User: I'd like to learn what makes a binder better against one target, the phospholipid N-methyltransferase from Xanthomonadales. The sequence may be just one domain of it.
Target: MSHFRRKNATAAAESPVAWTFFRQWLKNPLSMAAFSPSGKQLARAMVSQLPPGARRIVELGGGTGVFTRALLDHGIRASDLLVVELNEPLHRLLQHRFPGVHVVRGDARRLTELAAGEHFLEEGPADAVVSGLGLLSMSRGMQRDILNAAFSVLAPHGRFIQFTYGPVSPVSRELLGELGLHARRGTMAWINVPPATVYTYTRSRSTAIPAQAAAPR
The starting binder is a 93-residue minibinder.
Starting binder: ESILDLIIELMDALFDLYEDGNNKKIKKKIKKLIKKIKDKVPPDSPFYKEVKEIIKMVKELLKKVDNGEEIDSKQLAEIIFKLIFLYDKIKNQ

Folding the sequences together gives this model.
């Protein structure tokens, strides 16, 4: 059994996992998006990647609600929108700003449980997951856990929509292969400094259509 | 009505002001909220100096709006981030 001096200082505030995610969010220019024209352009670029007729949307890392606002303005009903935010003051801010939206405090890696607790999936799977998370700065294991959770709630042809700064997907080809995912580069938000690129991730064709649906036994 | 609740309400009202511009009703709400926050943080509180700084920044923002200036997005962002950090410090005290 190890005893560190940090345990004797547990009465002082330790950074929780929520605070770690918040610090990563602050390094992401998305934290400024609510306050600038470049953030509104990024939000429009993200919303433009929704599947045609998309109704049921999950947002990961709601932050101050820049994408949340854009989704509602696009015509998504509040009751068809689930927003996950781990940081307590941001979670409470989102609840205040967006009454009627399913705003849940939690870790995006546990999306399946969070959506179940809101009974969100009882009316069907999500058509898209819109991610405000800084995936590029996350470990491969964390990316895997988030993507696995997101695709567990997505319809077979549902989209995981992610932005990144720069032209390269934040998810490696090796991880995409491991998860059976295909990445497609979408629109860019050129007003941003630095410019942001929207990526859409979907199940590869072989995993997007269940074998029993394509080949009856 | 806790100081944490007031911080959330203040952030929400600041976003409302940014979206709606020079709105008399929203400015009155913000002034009321900062007074309530100030009243909950006595001079011997460890948060007194930080709260006083944030209130000064909010008052400076309101003064610019009263003078017909557009809200500076960088100034607003700084206030919002300081309020989020203050919330965390108070919560984890």
How does it sit?

Model: It lays two helices, its first and fourth, against helices and a loop of the target. Everything here about structure and binding is computed from models, and no experiment has tested it. On helix 1, Ile8 packs on the target's Pro89, Arg92 and His96, Phe15 reaches Phe35, Leu93 and Arg97, and Glu19 forms salt bridges with Arg69 and Arg97. On helix 4, Leu76, Ala77 and Ile80 cover the target's Phe35, Phe81 and Phe85 reach Trp25, Leu26 and Trp19, and Tyr87 and Lys91 meet Glu88. This design is the first baseline, and a change is kept only if it is predicted to beat the baseline.

User: Could isoleucine in place of Glu9 plus proline in place of Lys91 boost the binder's avidity for the target?

Model: No, binding is predicted to stay level, so the baseline stands. Glu9, on helix 1, only grazes the target's His96, and isoleucine does the same. Lys91, near the end of helix 4, pairs its positive charge with the target's Glu88, while proline makes no lasting contact. That salt bridge may add little here, though the two changes were made together.

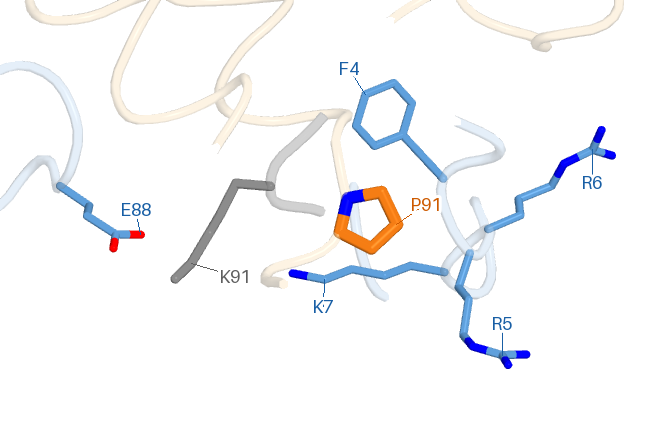
Close-up of proline in place of Lys91, with the old side chain gray, the new one orange and the target's residues, including Glu88, blue. Dashes in these pictures mark polar contacts in a single prediction; the description keeps to bonds found in a majority of the models.

User: Is leucine in place of Phe15 an upgrade?

Model: Yes, a large predicted upgrade, and it becomes the baseline. Phe15 sits mid-helix 1 against the target's Ala34, Phe35, Thr64, Leu93 and Arg97. Leucine keeps Phe35, Leu93 and Arg97. Nearby, the binder's Asp12 gains a backbone hydrogen bond to Arg97 and Asp16 a salt bridge with it, while Asp88 loses its contact with Trp19. A smaller side chain that is still hydrophobic may simply suit this spot better.

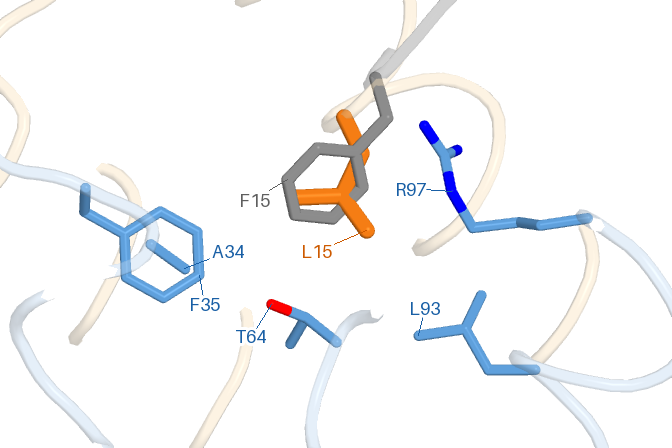
Close-up of leucine in place of Phe15, beside the target's Ala34, Phe35, Thr64, Leu93 and Arg97.

User: Would you be able to tell me whether arginine in place of Ile8 plus valine in place of Lys91 damages the interface?

Model: Yes, binding is predicted to suffer badly, and the baseline stays. Ile8, on helix 1, rests on the target's Pro89 and Arg92, and Lys91 holds its salt bridge with Glu88. With both changed, the model no longer places the binder reliably, so there are no new contacts to read. Arginine brings a positive charge close to the target's own Arg92, a likely source of repulsion, but the pair can't be separated.

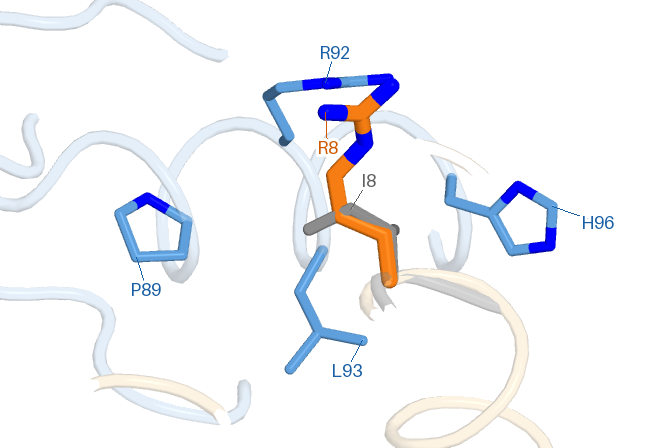
Close-up of arginine in place of Ile8, laid onto the earlier design's pose, near the target's Pro89, Arg92, Leu93 and His96.

User: Real talk: are phenylalanine in place of Ile8 and isoleucine in place of Ala77 bad news for binding?

Model: Yes, the model expects much weaker binding, and the baseline stays. Ile8 is the same helix 1 residue on Pro89 and Arg92. Ala77, on helix 4, packs on the target's Met32 and Phe35. Again the placement becomes unreliable. Both new side chains are hydrophobic but larger, so crowding is a fair guess, at one position or both.

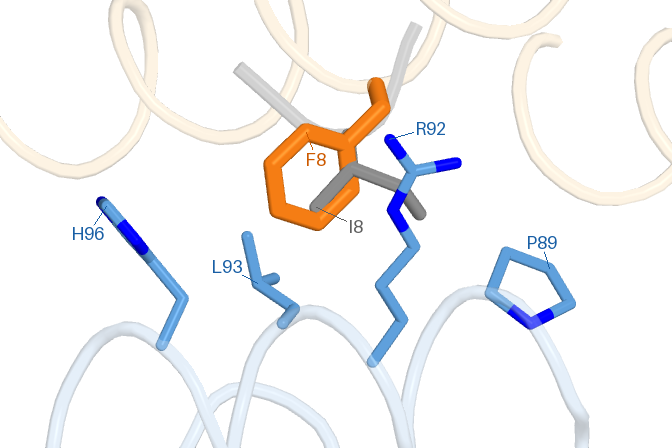
Close-up of phenylalanine in place of Ile8, near the target's Pro89, Arg92, Leu93 and His96.

User: Hey, aspartate in place of Ile84 with phenylalanine in place of Asn92: good idea or bad idea?

Model: Bad idea; predicted binding drops sharply, and the baseline stays. Ile84, on helix 4, packs on the target's Phe22, Pro89 and Leu90. Aspartate keeps Pro89 and hydrogen-bonds to Asn87, but loses Phe22 and Leu90. Asn92, near the chain's end, makes no lasting contact, and phenylalanine there only brushes the target's His3 and Glu88. The likelier culprit is a charged group in a hydrophobic patch.

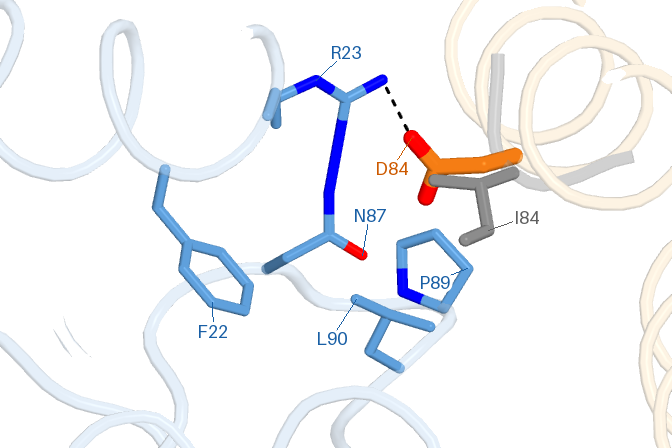
Close-up of aspartate in place of Ile84, near the target's Phe22, Asn87, Pro89 and Leu90.

User: Suppose methionine were in place of Leu76. Would this become a poorer binder?

Model: No, about as good as before by prediction, so the baseline stays. Leu76, on helix 4, packs on the target's Phe35, and methionine does too. The neighboring Ala77 loses its contact with Met32. One flexible hydrophobic side chain probably stands in for another.

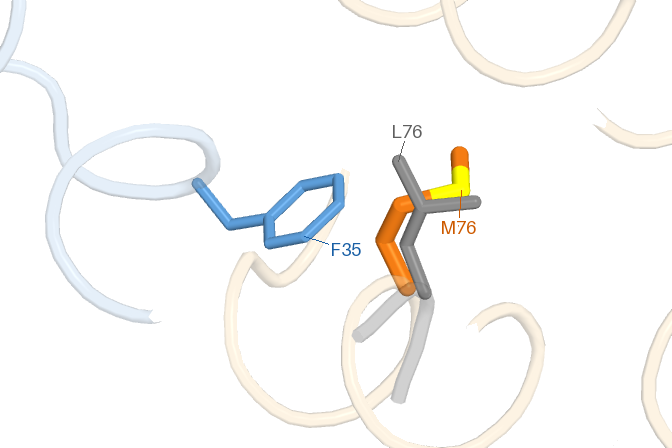
Close-up of methionine in place of Leu76, beside the target's Phe35.

User: Could tyrosine in place of Asp12 boost the binder's avidity?

Model: No, it is predicted to reduce binding greatly, and the baseline stays. Asp12, on helix 1, hydrogen-bonds to the target's His96 and has both a salt bridge and a backbone hydrogen bond with Arg97. With tyrosine, the model can't settle on a placement. Tyrosine is much bulkier than aspartate, and the space may not allow it.

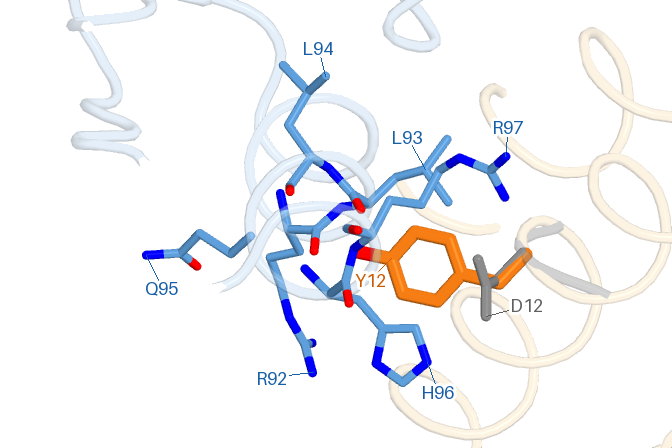
Close-up of tyrosine in place of Asp12, laid onto the earlier design's pose, near the target's Arg92, Leu93, His96 and Arg97.

User: Is tyrosine in place of both Glu19 and Ile84 an upgrade?

Model: No, a steep predicted downgrade, and the baseline stays. Glu19, on helix 1, forms salt bridges with the target's Arg69 and Arg97; tyrosine only packs on Arg69. At position 84, on helix 4, tyrosine keeps isoleucine's contacts with Phe22, Pro89 and Leu90 and adds Asn87. Losing the negative charge at 19 therefore looks the more suspect, but the trial doesn't prove it.

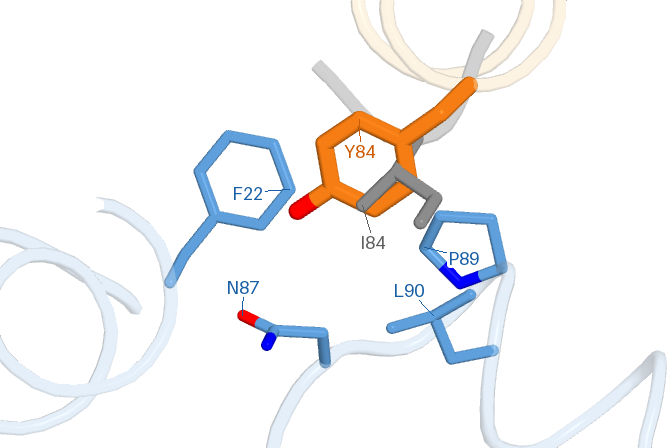
Close-up of tyrosine in place of Ile84, near the target's Phe22, Asn87, Pro89 and Leu90.

User: Would you be able to tell me whether threonine in place of Ser2 plus histidine in place of Ser73 damages the interface?

Model: No, it likely benefits binding, and both changes join the baseline. Position 2, in the leading loop, touches nothing before or after. Ser73, on helix 4, packs on the target's Phe35 and hydrogen-bonds to its backbone. Histidine gives up that bond but packs on both Phe35 and Ser36. Its larger, aromatic side chain may cover more of the loop, though the trial doesn't isolate it.

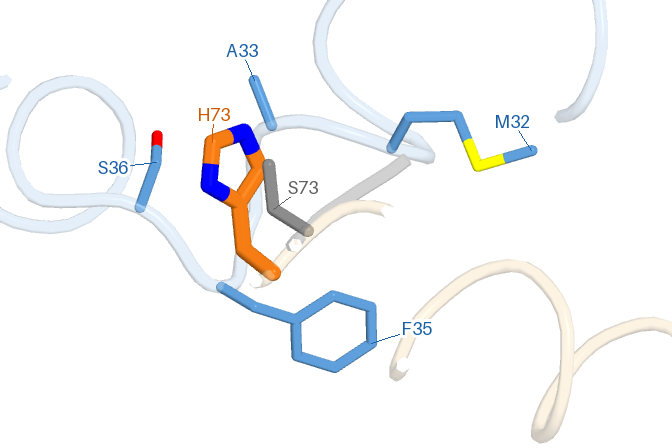
Close-up of histidine in place of Ser73, near the target's Met32, Ala33, Phe35 and Ser36.

User: Real talk, is leucine in place of Gln75 bad news?

Model: No, good news: predicted binding rises, and leucine enters the baseline. Yet position 75, on helix 4, has no lasting contact with the target as glutamine or as leucine. The contacts don't explain the gain.

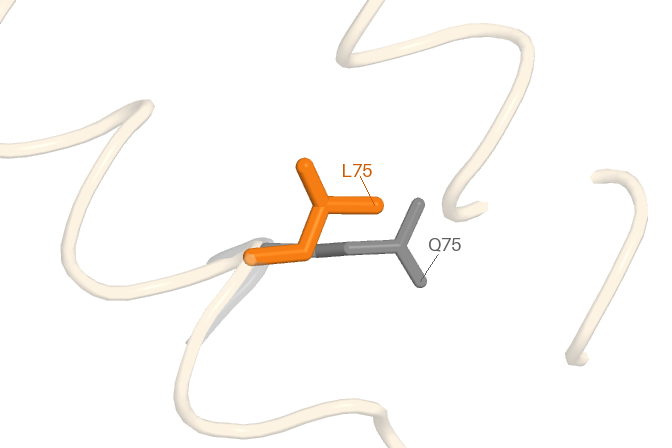
Close-up of leucine in place of Gln75, with no target residue near enough to be drawn.

User: Hey, serine in place of Asp12 together with threonine in place of Asp16: good idea or bad idea?

Model: Good idea; predicted affinity rises, and both changes are kept. On helix 1, serine keeps the hydrogen bond and packing with the target's His96 but loses Asp12's links to Arg97. Threonine loses Asp16's salt bridge with Arg97 and touches nothing. Tyr18 gains Ala34, while Leu15 loses Phe35. On balance the contacts don't account for the gain, but they suggest those links to Arg97 weren't essential.

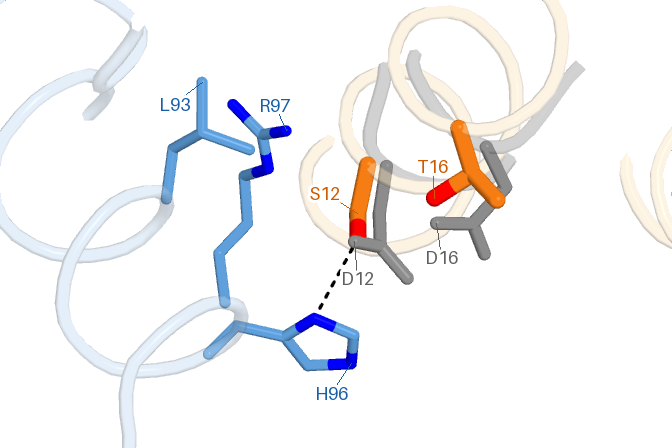
Close-up of serine in place of Asp12 and threonine in place of Asp16, near the target's Leu93, His96 and Arg97.

User: Suppose asparagine were in place of Ile8 and histidine in place of Tyr87. Would this become a poorer binder?

Model: Yes, a much poorer one by prediction, and the baseline stays. Ile8 now packs on the target's Pro89, Arg92 and His96. Tyr87, on helix 4, packs on Glu88, Pro89 and Arg92 and hydrogen-bonds to Glu88 and Arg92. With both replaced, the modeled placement is lost. Asparagine is polar where isoleucine was hydrophobic, which may hurt, but histidine could share the blame.

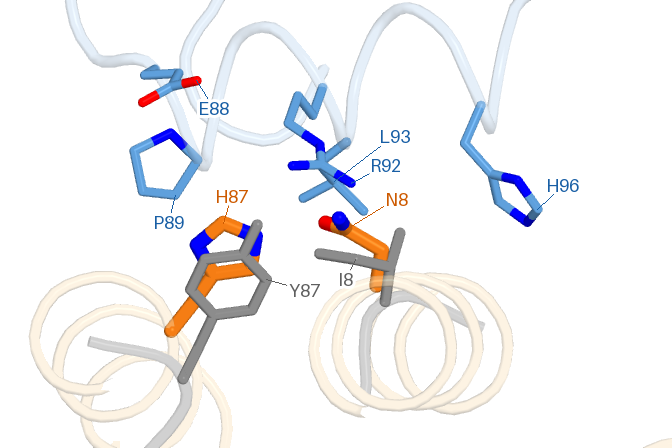
Close-up of histidine in place of Tyr87 and asparagine in place of Ile8, near the target's Glu88, Pro89, Arg92 and His96.

User: Could glycine in place of Ala77 plus alanine in place of Phe81 boost the binder's avidity?

Model: No, binding is predicted to stay level, so the baseline stands. Both sit on helix 4. Glycine merely grazes the target's Met32 and Phe35, where Ala77 packed on Phe35. Alanine loses Phe81's packing on Trp25, Leu26 and Phe35. Elsewhere, Leu15 regains Phe35, and Tyr18 hydrogen-bonds to that residue's backbone and packs on Lys40, while Tyr18 loses Ala34 and His73 loses Pro37. The gains may offset the losses.

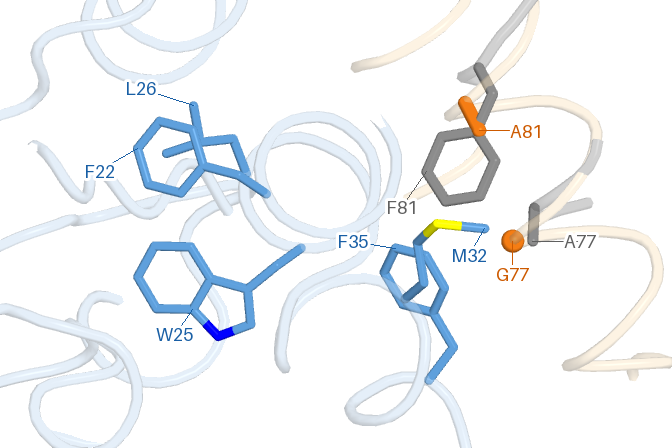
Close-up of alanine in place of Phe81 and glycine in place of Ala77, near the target's Phe22, Trp25, Leu26, Met32 and Phe35.

User: Is proline in place of Gly21 an upgrade?

Model: No, more of a sidegrade by prediction, and the baseline stays. Position 21 is in the loop after helix 1 and has no lasting contact with the target either way, which fits the level result.

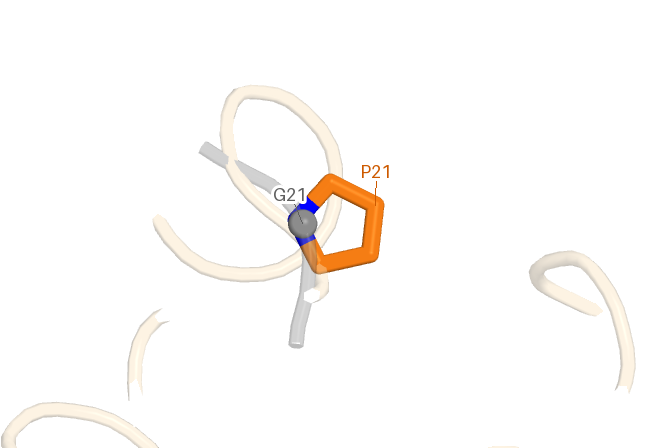
Close-up of proline in place of Gly21, with no target residue near enough to be drawn.

User: Would you be able to tell me whether alanine in place of Phe81, on its own, damages the interface?

Model: No, binding is predicted to hold, and the baseline stays. Alanine only brushes the target's Leu26 and Met32, so Phe81's packing on Trp25, Leu26 and Phe35 is mostly gone. Leu15 again gains Phe35, Tyr18 again hydrogen-bonds to its backbone, and Ala77 picks up Met32, while Ile80 loses Phe35. This isolates the change: the large aromatic at 81 seems dispensable, perhaps because neighbors compensate.

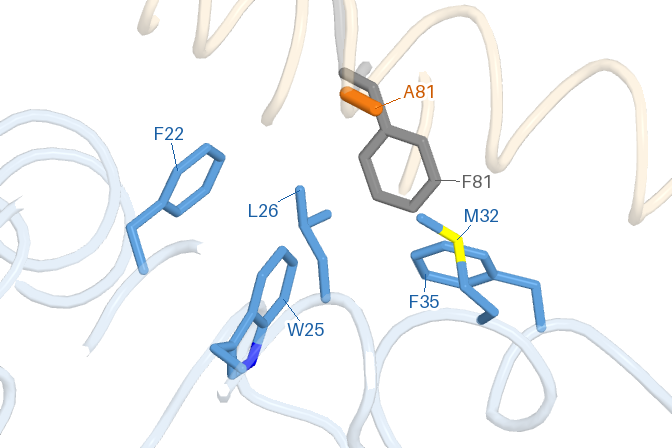
Close-up of alanine in place of Phe81, near the target's Phe22, Trp25, Leu26, Met32 and Phe35.

User: So which design comes out best overall?

Model: The one carrying Thr2, Ser12, Leu15, Thr16, His73 and Leu75, which is predicted to bind far better than the start.
Best design: ETILDLIIELMSALLTLYEDGNNKKIKKKIKKLIKKIKDKVPPDSPFYKEVKEIIKMVKELLKKVDNGEEIDHKLLAEIIFKLIFLYDKIKNQ

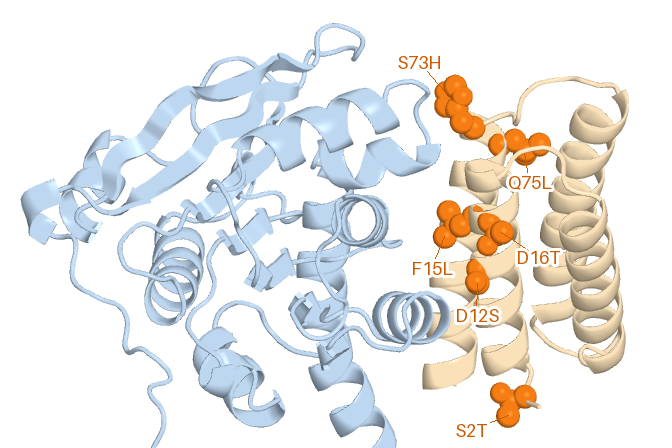
The whole complex, with the target pale blue, the binder pale orange and the side chains that differ from the start shown as orange spheres.

User: What does this target want from a binder?

Model: The predictions favor two helices with a hydrophobic core and a few well-placed polar groups. At 15, use leucine rather than phenylalanine; that is the clearest lesson, since the change was tried alone. At 8, keep isoleucine against Pro89, Arg92 and His96: arginine, phenylalanine and asparagine all came with steep losses, though never alone. At 12, avoid tyrosine; small serine did well alongside threonine at 16.

On helix 4, a flexible hydrophobic at 76 suits Phe35, and histidine at 73 probably helps cover the loop. Keep 84 hydrophobic and avoid a charge there; tyrosine's effect remains unclear. Glu19, facing Arg69 and Arg97, and Tyr87, facing Glu88 and Arg92, look worth keeping, though each was changed only alongside another residue. Phe81 and the salt bridge from Lys91 seem to leave more freedom. Finally, leucine at 75 is favored without touching the target, so contacts alone don't tell the whole story.